# Substitutions in a minibinder against a bacterial EndoU nuclease

The target is a bacterial EndoU nuclease domain-containing protein from Pseudomonadota.

Target sequence: MDRFVNALPLGLLAACCSLPALAQIDCSAGAAGVNPVPVQIGAGLANSRMNPQISQRHIFCGEVNAAGVATGFHSRPNSHDPLLGAAPGAPFAARITAGVQYIVQPGINHPGPYRYLGRGIQVANAAGVMVPKAAPSTFFPDSCSQVQVIASIRYAYTHPFKDVGPFVPPPPPGGPARPPYANFFAGPSAPLIGAVGYCTGEGGNPFTVGGYIKQVAGLWTLSTVYPIASF

Starting minibinder: SSSRLERALRLLEKLIRIFDRLEERAKRSGSKEEERMLDKLIAAIQRVNDHIDDDDFDFEFFFRFFFELKDALRNLGIDFDF

Structure prediction before any mutation:
């Protein structure tokens, strides 16, 4: 802006100050903004059940798995469905087509922001073709940024409720021949009411975040994470 | 296999139908017990959906969950026909 005093034309500054592209998530193949991120940062810990990676693509873009089933899509910051590209007008990576249902009834006794149930979800496959998701999704409030959602997932995983921790021991030797264990976790989205930098719900209250851990290509991954609905 | 996937898809479809009917009922009743059942049900639905193509899909767990859900609904006087 130091060039305004030097009579730079306003048209040039308007072009240089064009509104950035909407803060829609870029879900194109190889988009760095939805790369996996570790639960714990700067600890030097390898990938493990204690330090899994978070599948950001599953949460913010959805995925069509090898069986052709649409999965995921649990957050769309600013109510913007994600795109297959950074440019405005790129095709949708995922979208909600049948509306939202708030978990609580909006009003004086239930001030925002709200978690919700999204219906009629479509997720683009690798060819960019929309695949309907049979299941509805629970969504983090749209007012939560991607950074806030990730912070809340990290908090919930590292502060799980007592009976749903990230480790479930294998069955004793000679026990039933079943796959090991609920890889389910649940914890609060924030440490306090109104905690800055976290995703909070009604009246700034933390809500329950749940999800799954499994190995994806040999890496421990929070393959999905979602707010637990309360109806 | 395709047979395993078809079983998992039918289970998912049944759970979603129960969810949709219970949600409609819970909206009218305002019942907190029905709302808690919806919370368990949506978590099960999302877990089935995310695991649907796993070779080790735990059908025994989800069928037990399904029948326990039906029993709990019947105890509330709700009988969804399947």
């Amino acid at each position: 802006m130091d060039r305004f005093v030097n009579a730079l034309p306003l048209g040039l500054l308007a072009a240089c100050c064009s509104l950035p592209a909407l803060a829609q998530i870029d879900c194109s193949a190889g988009a760095a903004g939805v790369n996996p991120v570790p639960v714990q940062i700067g600890a030097g810990l390898a990938n493990s059940r204690m330090n899994p990676q978070i599948s950001q693509r599953h949460i913010f873009c959805g995925e069509v798995n090898a069986a052709g089933v649409a999965t995921g899509f649990h957050s769309r910051p600013n109510s913007h469905d994600p795109l297959l590209g950074a440019a405005p007008g790129a095709p949708f990576a995922a979208r909600i087509t049948a509306g939202v249902q708030y978990i609580v009834q909006p009003g004086i006794n239930h001030p925002g922001p709200y978690r919700y149930l999204g219906r009629g979800i479509q997720v683009a496959n690798a060819a960019g073709v929309m695949v309907p998701k049979a299941a509805p999704s629970t969504f983090f409030p749209d007012s939560c940024s991607q950074v806030q959602v990730i912070a809340s997932i990290r908090y919930a995983y590292t502060h799980p409720f007592k009976d749903v921790g990230p480790f479930v021991p294998p069955p004793p030797p000679g026990g039933p021949a079943r796959p090991p264990y609920a890889n389910f976790f649940a914890g609060p989205s924030a440490p306090l009411i109104g905690a800055v930098g976290y995703c909070t719900g009604e009246g700034g209250n933390p809500f329950t975040v749940g999800g799954y851990i499994k190995q994806v290509a040999g890496l421990w991954t929070l393959s999905t994470v979602y707010p637990i609905a309360s109806f | 296999s395709s047979s395993r996937l078809e079983r998992a898809l039918r289970l998912l479809e049944k759970l979603i139908r129960i969810f949709d009917r219970l949600e409609e009922r819970a909206k009218r009743s305002g019942s907190k017990e029905e709302e808690r059942m919806l919370d368990k049900l949506i978590a099960a639905i999302q877990r089935v959906n995310d695991h649907i193509d796993d070779d080790d899909f735990d059908f025994e767990f989800f069928f037990r969950f399904f029948f326990e859900l039906k029993d709990a609904l019947r105890n509330l006087g709700i009988d969804f026909d399947f």

Every structure and outcome here is computed, with no laboratory measurement behind it.

## Helix 2 and the contacts on either side

The first step is Q46Y+H51N, in the binder's helix 2. Q46 hydrogen-bonds to target T138 and packs against Y226, while H51 rests on target Y212. Suppose both substitutions are present: is this predicted to be a poorer binder?

No, a better one, and it becomes the best design so far. Y46 packs against target H74 and Y226 and hydrogen-bonds to the backbone of P136 and T138. N51 hydrogen-bonds to target K214. Tyrosine probably suits a site offering both aromatic and polar partners, though either substitution could supply the gain.

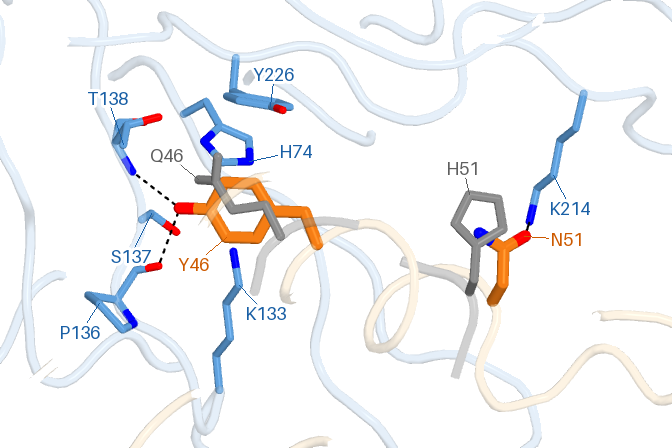
Q46Y+H51N near target H74, P136, T138, K214 and Y226, with old side chains gray, new ones orange and target residues blue. The close-ups each come from a single predicted structure, whose polar contacts are dashed; the text counts only contacts that most of the models share.

In helix 2, A43 touches target F167 and its backbone hydrogen-bonds to Y212. D50 hydrogen-bonds to target H58 and T224. What does A43M+D50K do to the modelled interaction?

It loosens it greatly, leaving no reliable binding arrangement. Lysine reverses the charge and cannot accept hydrogen bonds as aspartate does, while methionine may crowd position 43.

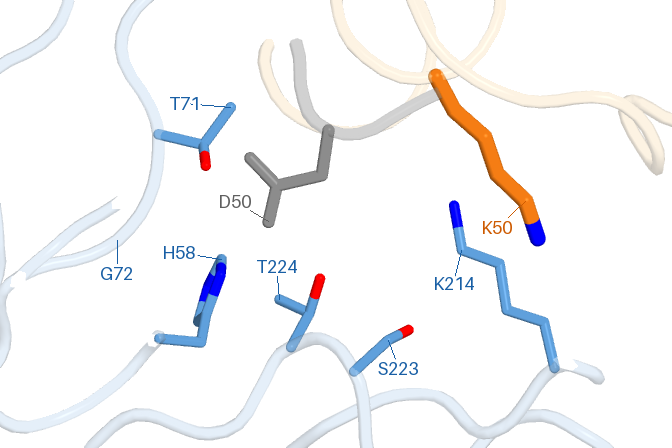
D50K overlaid on the earlier design's pose, near target H58, T71 and T224.

F19Y+D50L alters the same aspartate along with F19, which lies in helix 1 against target L117, P136 and F231. Is predicted binding diminished?

Yes, severely, and the binder cannot be placed with confidence. Leucine has no polar group for target H58 and T224, and tyrosine adds a hydroxyl to a nonpolar patch. Either could be responsible.

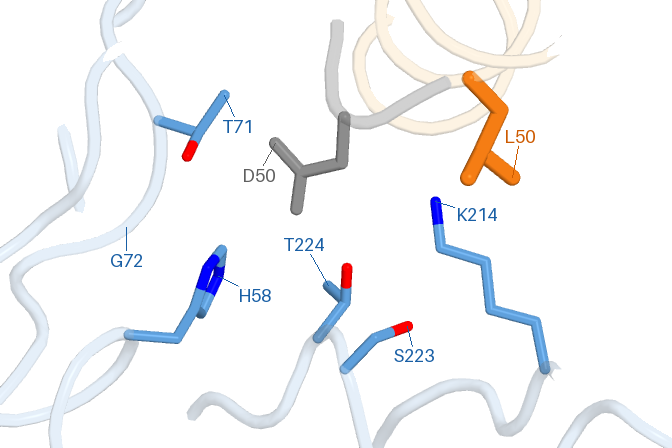
D50L superimposed on the earlier pose, with target H58, T71 and T224.

I16L+F19N+D53E changes F19, its helix 1 neighbour I16, which touches target A134 and A135, and D53. This loop residue lies against target N65 and A67 and hydrogen-bonds to the backbone of A66. Would you expect a stronger or weaker binder?

Much weaker, with no dependable pose. Replacing an aromatic ring with a small polar amide plausibly costs hydrophobic packing, although the two conservative substitutions may also contribute.

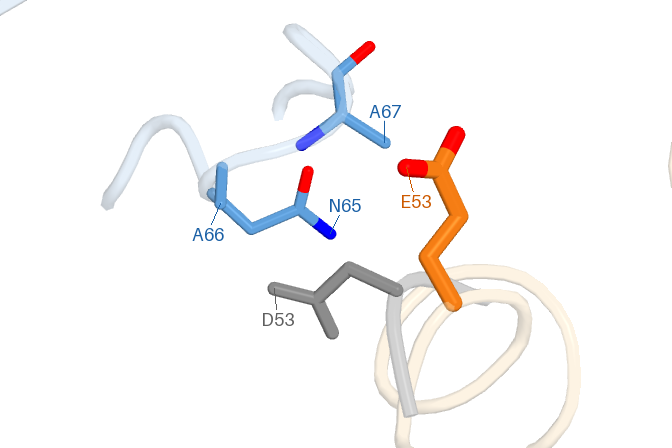
D53E laid onto the earlier pose, beside target N65, A66 and A67.

## The flanks of the helical pair

In helix 1, E23 hydrogen-bonds to target Q101 and forms a salt bridge with R119. In helix 2, D39 contacts target I228 and hydrogen-bonds to the S230 backbone, while R47 lies on target Y212. Suppose E23D+D39Y+R47I is introduced: is the binder predicted to be poorer?

Yes, far poorer, and it shifts on the target. D23 keeps the salt bridge but loses Q101. Y39 packs against target I103 and A229 without the backbone bond, and I47 meets target F184 and Y212. The new packing apparently fails to make up for lost hydrogen bonds, including the one from A43 to target Y212.

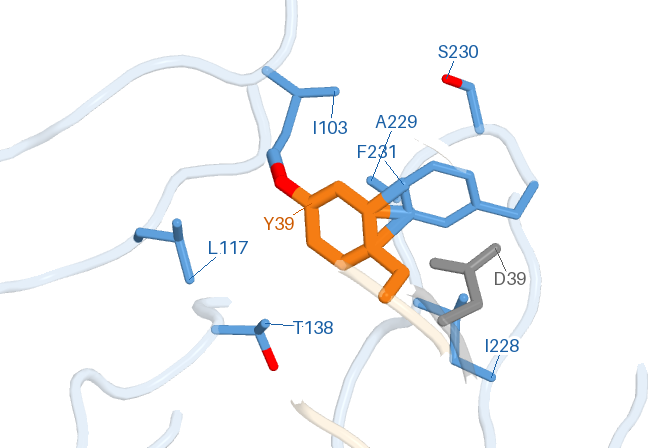
D39Y with target I103, I228, A229 and S230.

F19Y+D39S+Y46E replaces the ring on target L117, the aspartate at target S230 and the tyrosine against target H74 and Y226. What happens to the predicted interaction?

It loosens drastically, and no convincing complex emerges. Glutamate lacks tyrosine's flat packing surface and may bring a charge too near backbone carbonyls. With three contact positions changed, the blame cannot be divided.

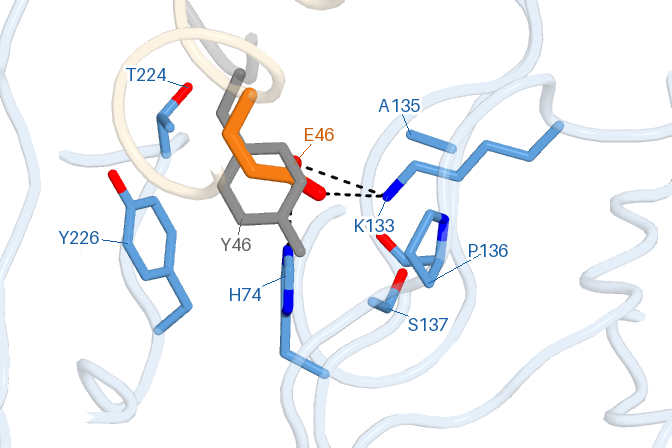
Y46E among target H74, P136 and Y226.

F19L+F61L shrinks two phenylalanines: F19, on target L117, P136 and F231, and F61 in helix 3, which only grazes target F167. Is computed binding diminished?

Yes, sharply, with the binder's position left uncertain. Leucine is still hydrophobic, so position 19 may need the ring's size and shape. F61 could also matter by supporting the binder's own fold.

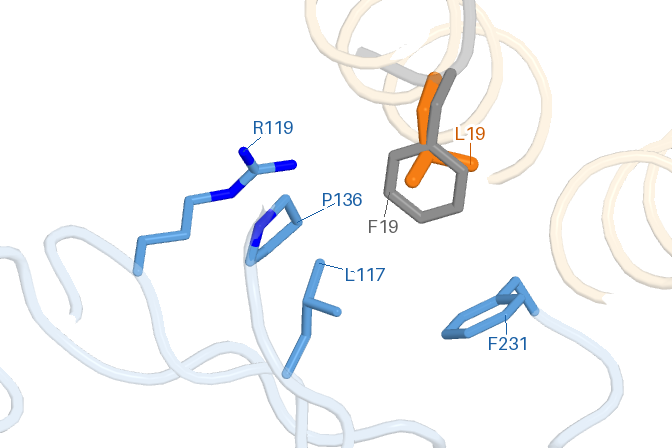
F19L placed on the earlier pose, near target L117, P136 and F231.

A43I+A44L+N49S lies wholly in helix 2. Both alanines touch target F167, and N49 hydrogen-bonds to the backbone of target A70. Would you predict a stronger or weaker binder?

Weaker, with a displaced pose. I43 reaches target F184 and Y226, L44 has no lasting target contact, and the S49 backbone bonds to target N65. D50 loses its bond to target H58, and N51 trades target K214 for Y212. The added bulk probably pushes the helix away from its polar partners.

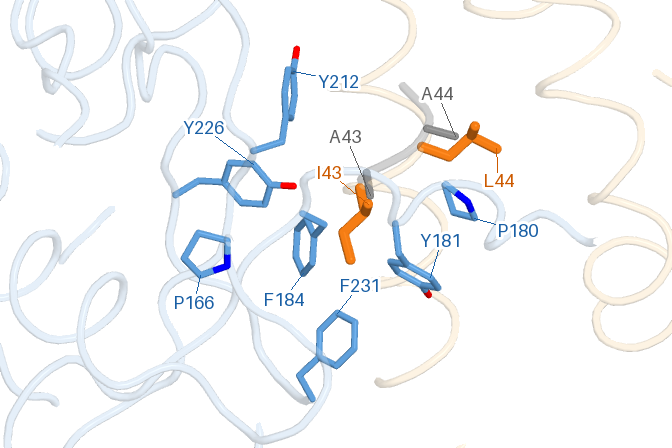
A43I+A44L near target P166, F184, Y212 and Y226.

Y46M+D53L replaces the tyrosine that bonds to the backbone of target P136 and T138, and the aspartate beside target N65, A66 and A67. Suppose both are made: is the modelled binder poorer?

Yes, by a wide margin, and it finds no trustworthy pose. Methionine offers neither ring nor hydroxyl, and a branched leucine may fit badly against the target loop.

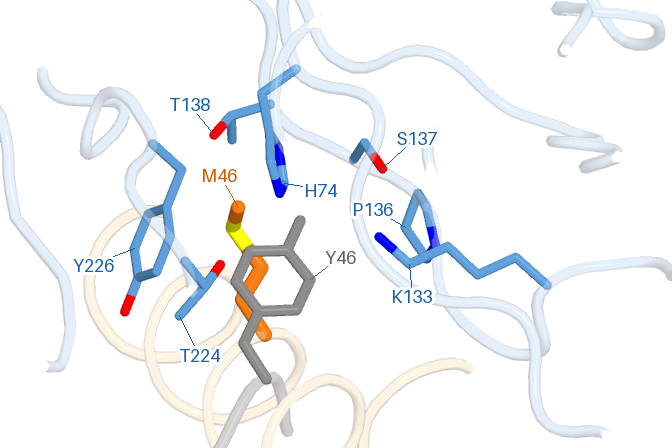
Y46M with target H74, P136, T138 and Y226.

F19V+A43Y+F62Q changes the ring on target L117, the alanine bonded to target Y212, and a helix 3 residue with no regular target contact. What does it do to the predicted interaction?

It loosens it severely, and the placement becomes unreliable. Valine probably underfills one site while tyrosine overfills another. Losing F62 might also disturb the binder's fold.

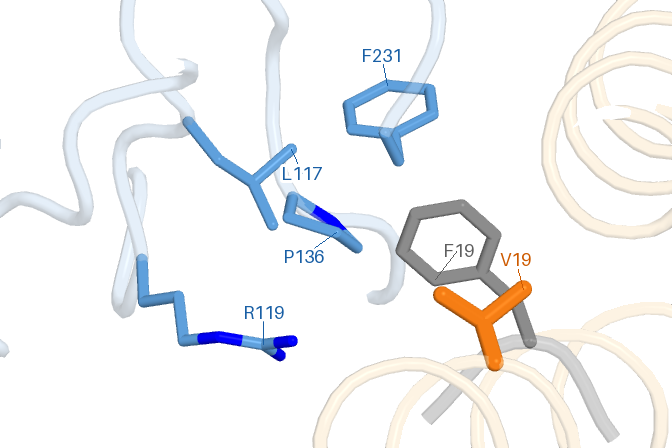
F19V overlaid on the earlier pose, by target L117, P136 and F231.

## The end of helix 2 and the rim

R47Y+N49G+F67E alters R47, on target Y212, and N49, bonded to the backbone of target A70. F67 in helix 3 makes no persistent target contact. Is predicted binding diminished?

No, it is enhanced, and this becomes the best design so far. Y47 packs against target F167 and Y212, plausibly a good aromatic match. The G49 backbone bonds to target N65, E67 remains out of contact, and I52 loses touch with target V69. S49 makes the same backbone bond in a poorer design, so that bond alone does not ensure a gain.

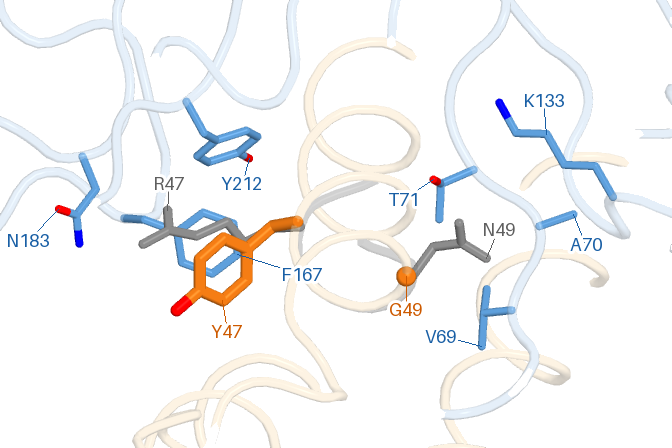
R47Y+N49G near target V69, A70, F167 and Y212.

L12Y+E35F+F65L spans all three helices. L12 has no consistent target contact, E35 brushes target S230, and F65 brushes target P166. Would you expect a stronger or weaker binder?

Stronger, and all three substitutions carry forward. Y12 reaches target V69, F35 and L65 make no lasting target contact, and E23 loses its bond to target Q101. Covering an exposed valine may help, but the tyrosine's effect is not isolated.

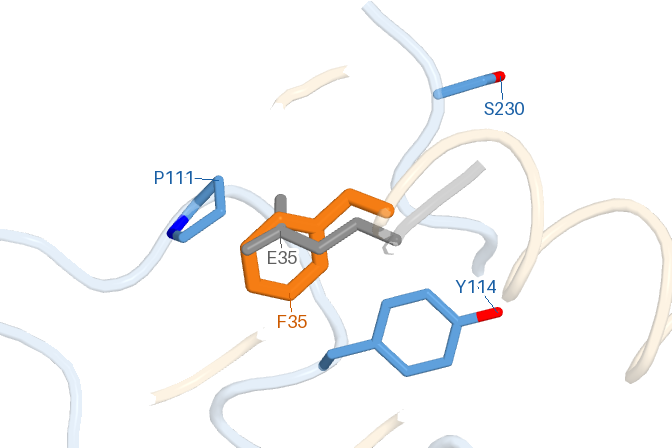
E35F with target P111, Y114 and S230.

K27L+D53A changes a helix 1 lysine that stays clear of the target, and the aspartate bonded to the backbone of target A66. Suppose both are present: is the binder predicted to be poorer?

No, about as good, and the best design so far stands. L27 just reaches target Q101. A53 loses the hydrogen bond but still packs against target N65, A66 and A67. The bond seems dispensable, so if position 53 contributes to the earlier losses with glutamate and leucine, fit is a likelier cause.

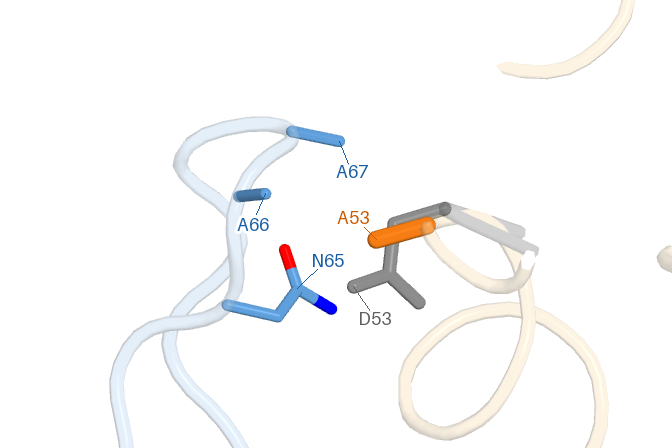
D53A beside target N65, A66 and A67.

I16 sits on target A134 and A135, and A44 lightly touches target Y212. What does I16W+A44M do to the modelled interaction?

It loosens it. W16 gains no new partners, and M44 reaches target F167, but A43 loses its backbone bond to target Y212 and E23 comes off target L117. As with A44L, extra bulk may keep helix 2 from seating closely, though the tryptophan could share the blame.

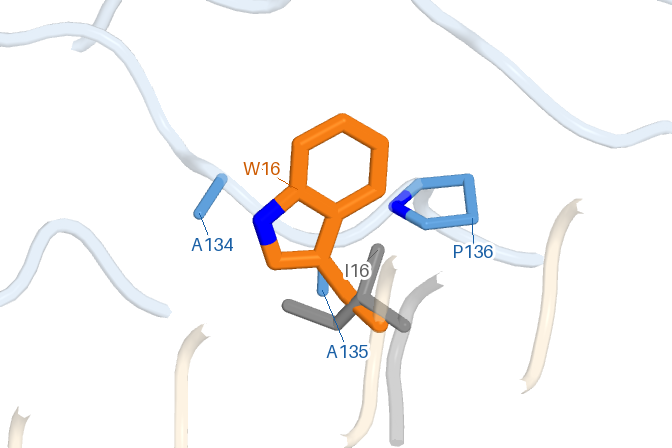
I16W near target A134, A135 and P136.

S2E+K27L changes two helix 1 residues, neither in regular contact with the target. Is predicted binding diminished?

No, it is essentially unchanged, and neither substitution is kept. E2 stays off the target, while L27 packs against target Q101. A leucine against a polar residue at the rim probably adds little.

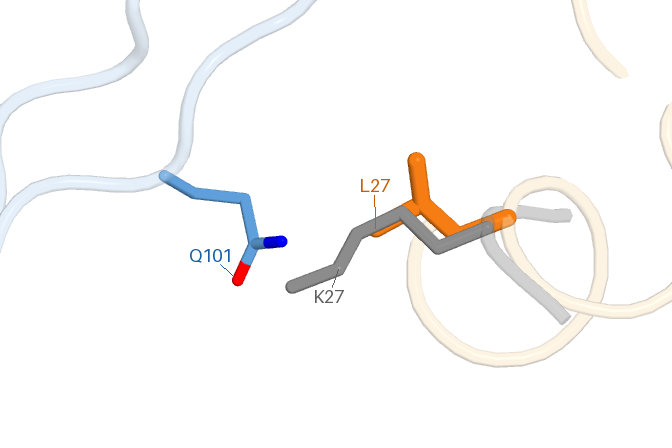
K27L next to target Q101.

## The interface as a whole

The best design overall carries L12Y+E35F+Q46Y+R47Y+N49G+H51N+F65L+F67E. It is predicted to bind far better than the starting design, with a confidently modelled interface.

Final minibinder: SSSRLERALRLYEKLIRIFDRLEERAKRSGSKEEFRMLDKLIAAIYYVGDNIDDDDFDFEFFFRLFEELKDALRNLGIDFDF

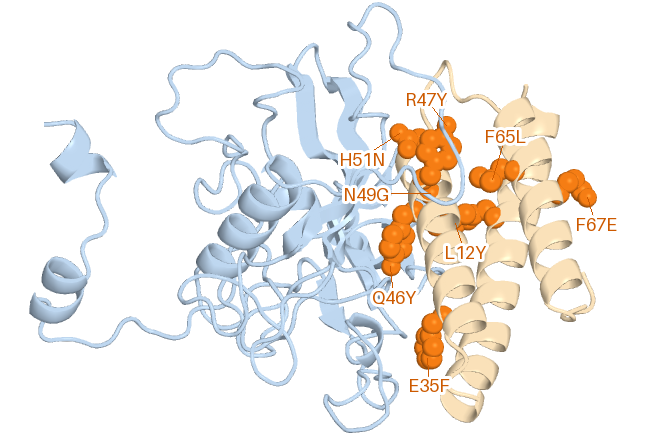
The final complex, with the target pale blue, the binder pale orange and side chains that differ from the start as orange spheres.

The predictions favor an interface centred on helix 2, although every inference here rests on grouped substitutions. Tyrosine suits position 46, where it combines packing on target H74 and Y226 with backbone hydrogen bonds, and position 47, against target Y212. The favored polar contacts join D39 to the backbone of target A229 and S230, D50 to target H58 and T224, and N51 and D54 to target K214. Glycine is accepted at 49, and aspartate or alanine at 53.

On helix 1, the predictions favor F19 on target L117 and P136, I16 on target A134 and A135, and Y12 on target V69. Acidic residues at 20 and 23 pair with target R119.

They argue against enlarging A43 or A44, replacing F19, or giving up Y46 or D50, since every variant that does so fares worse. Extra hydrophobic contact appears to be a poor trade when it displaces helix 2 or breaks its central hydrogen bonds.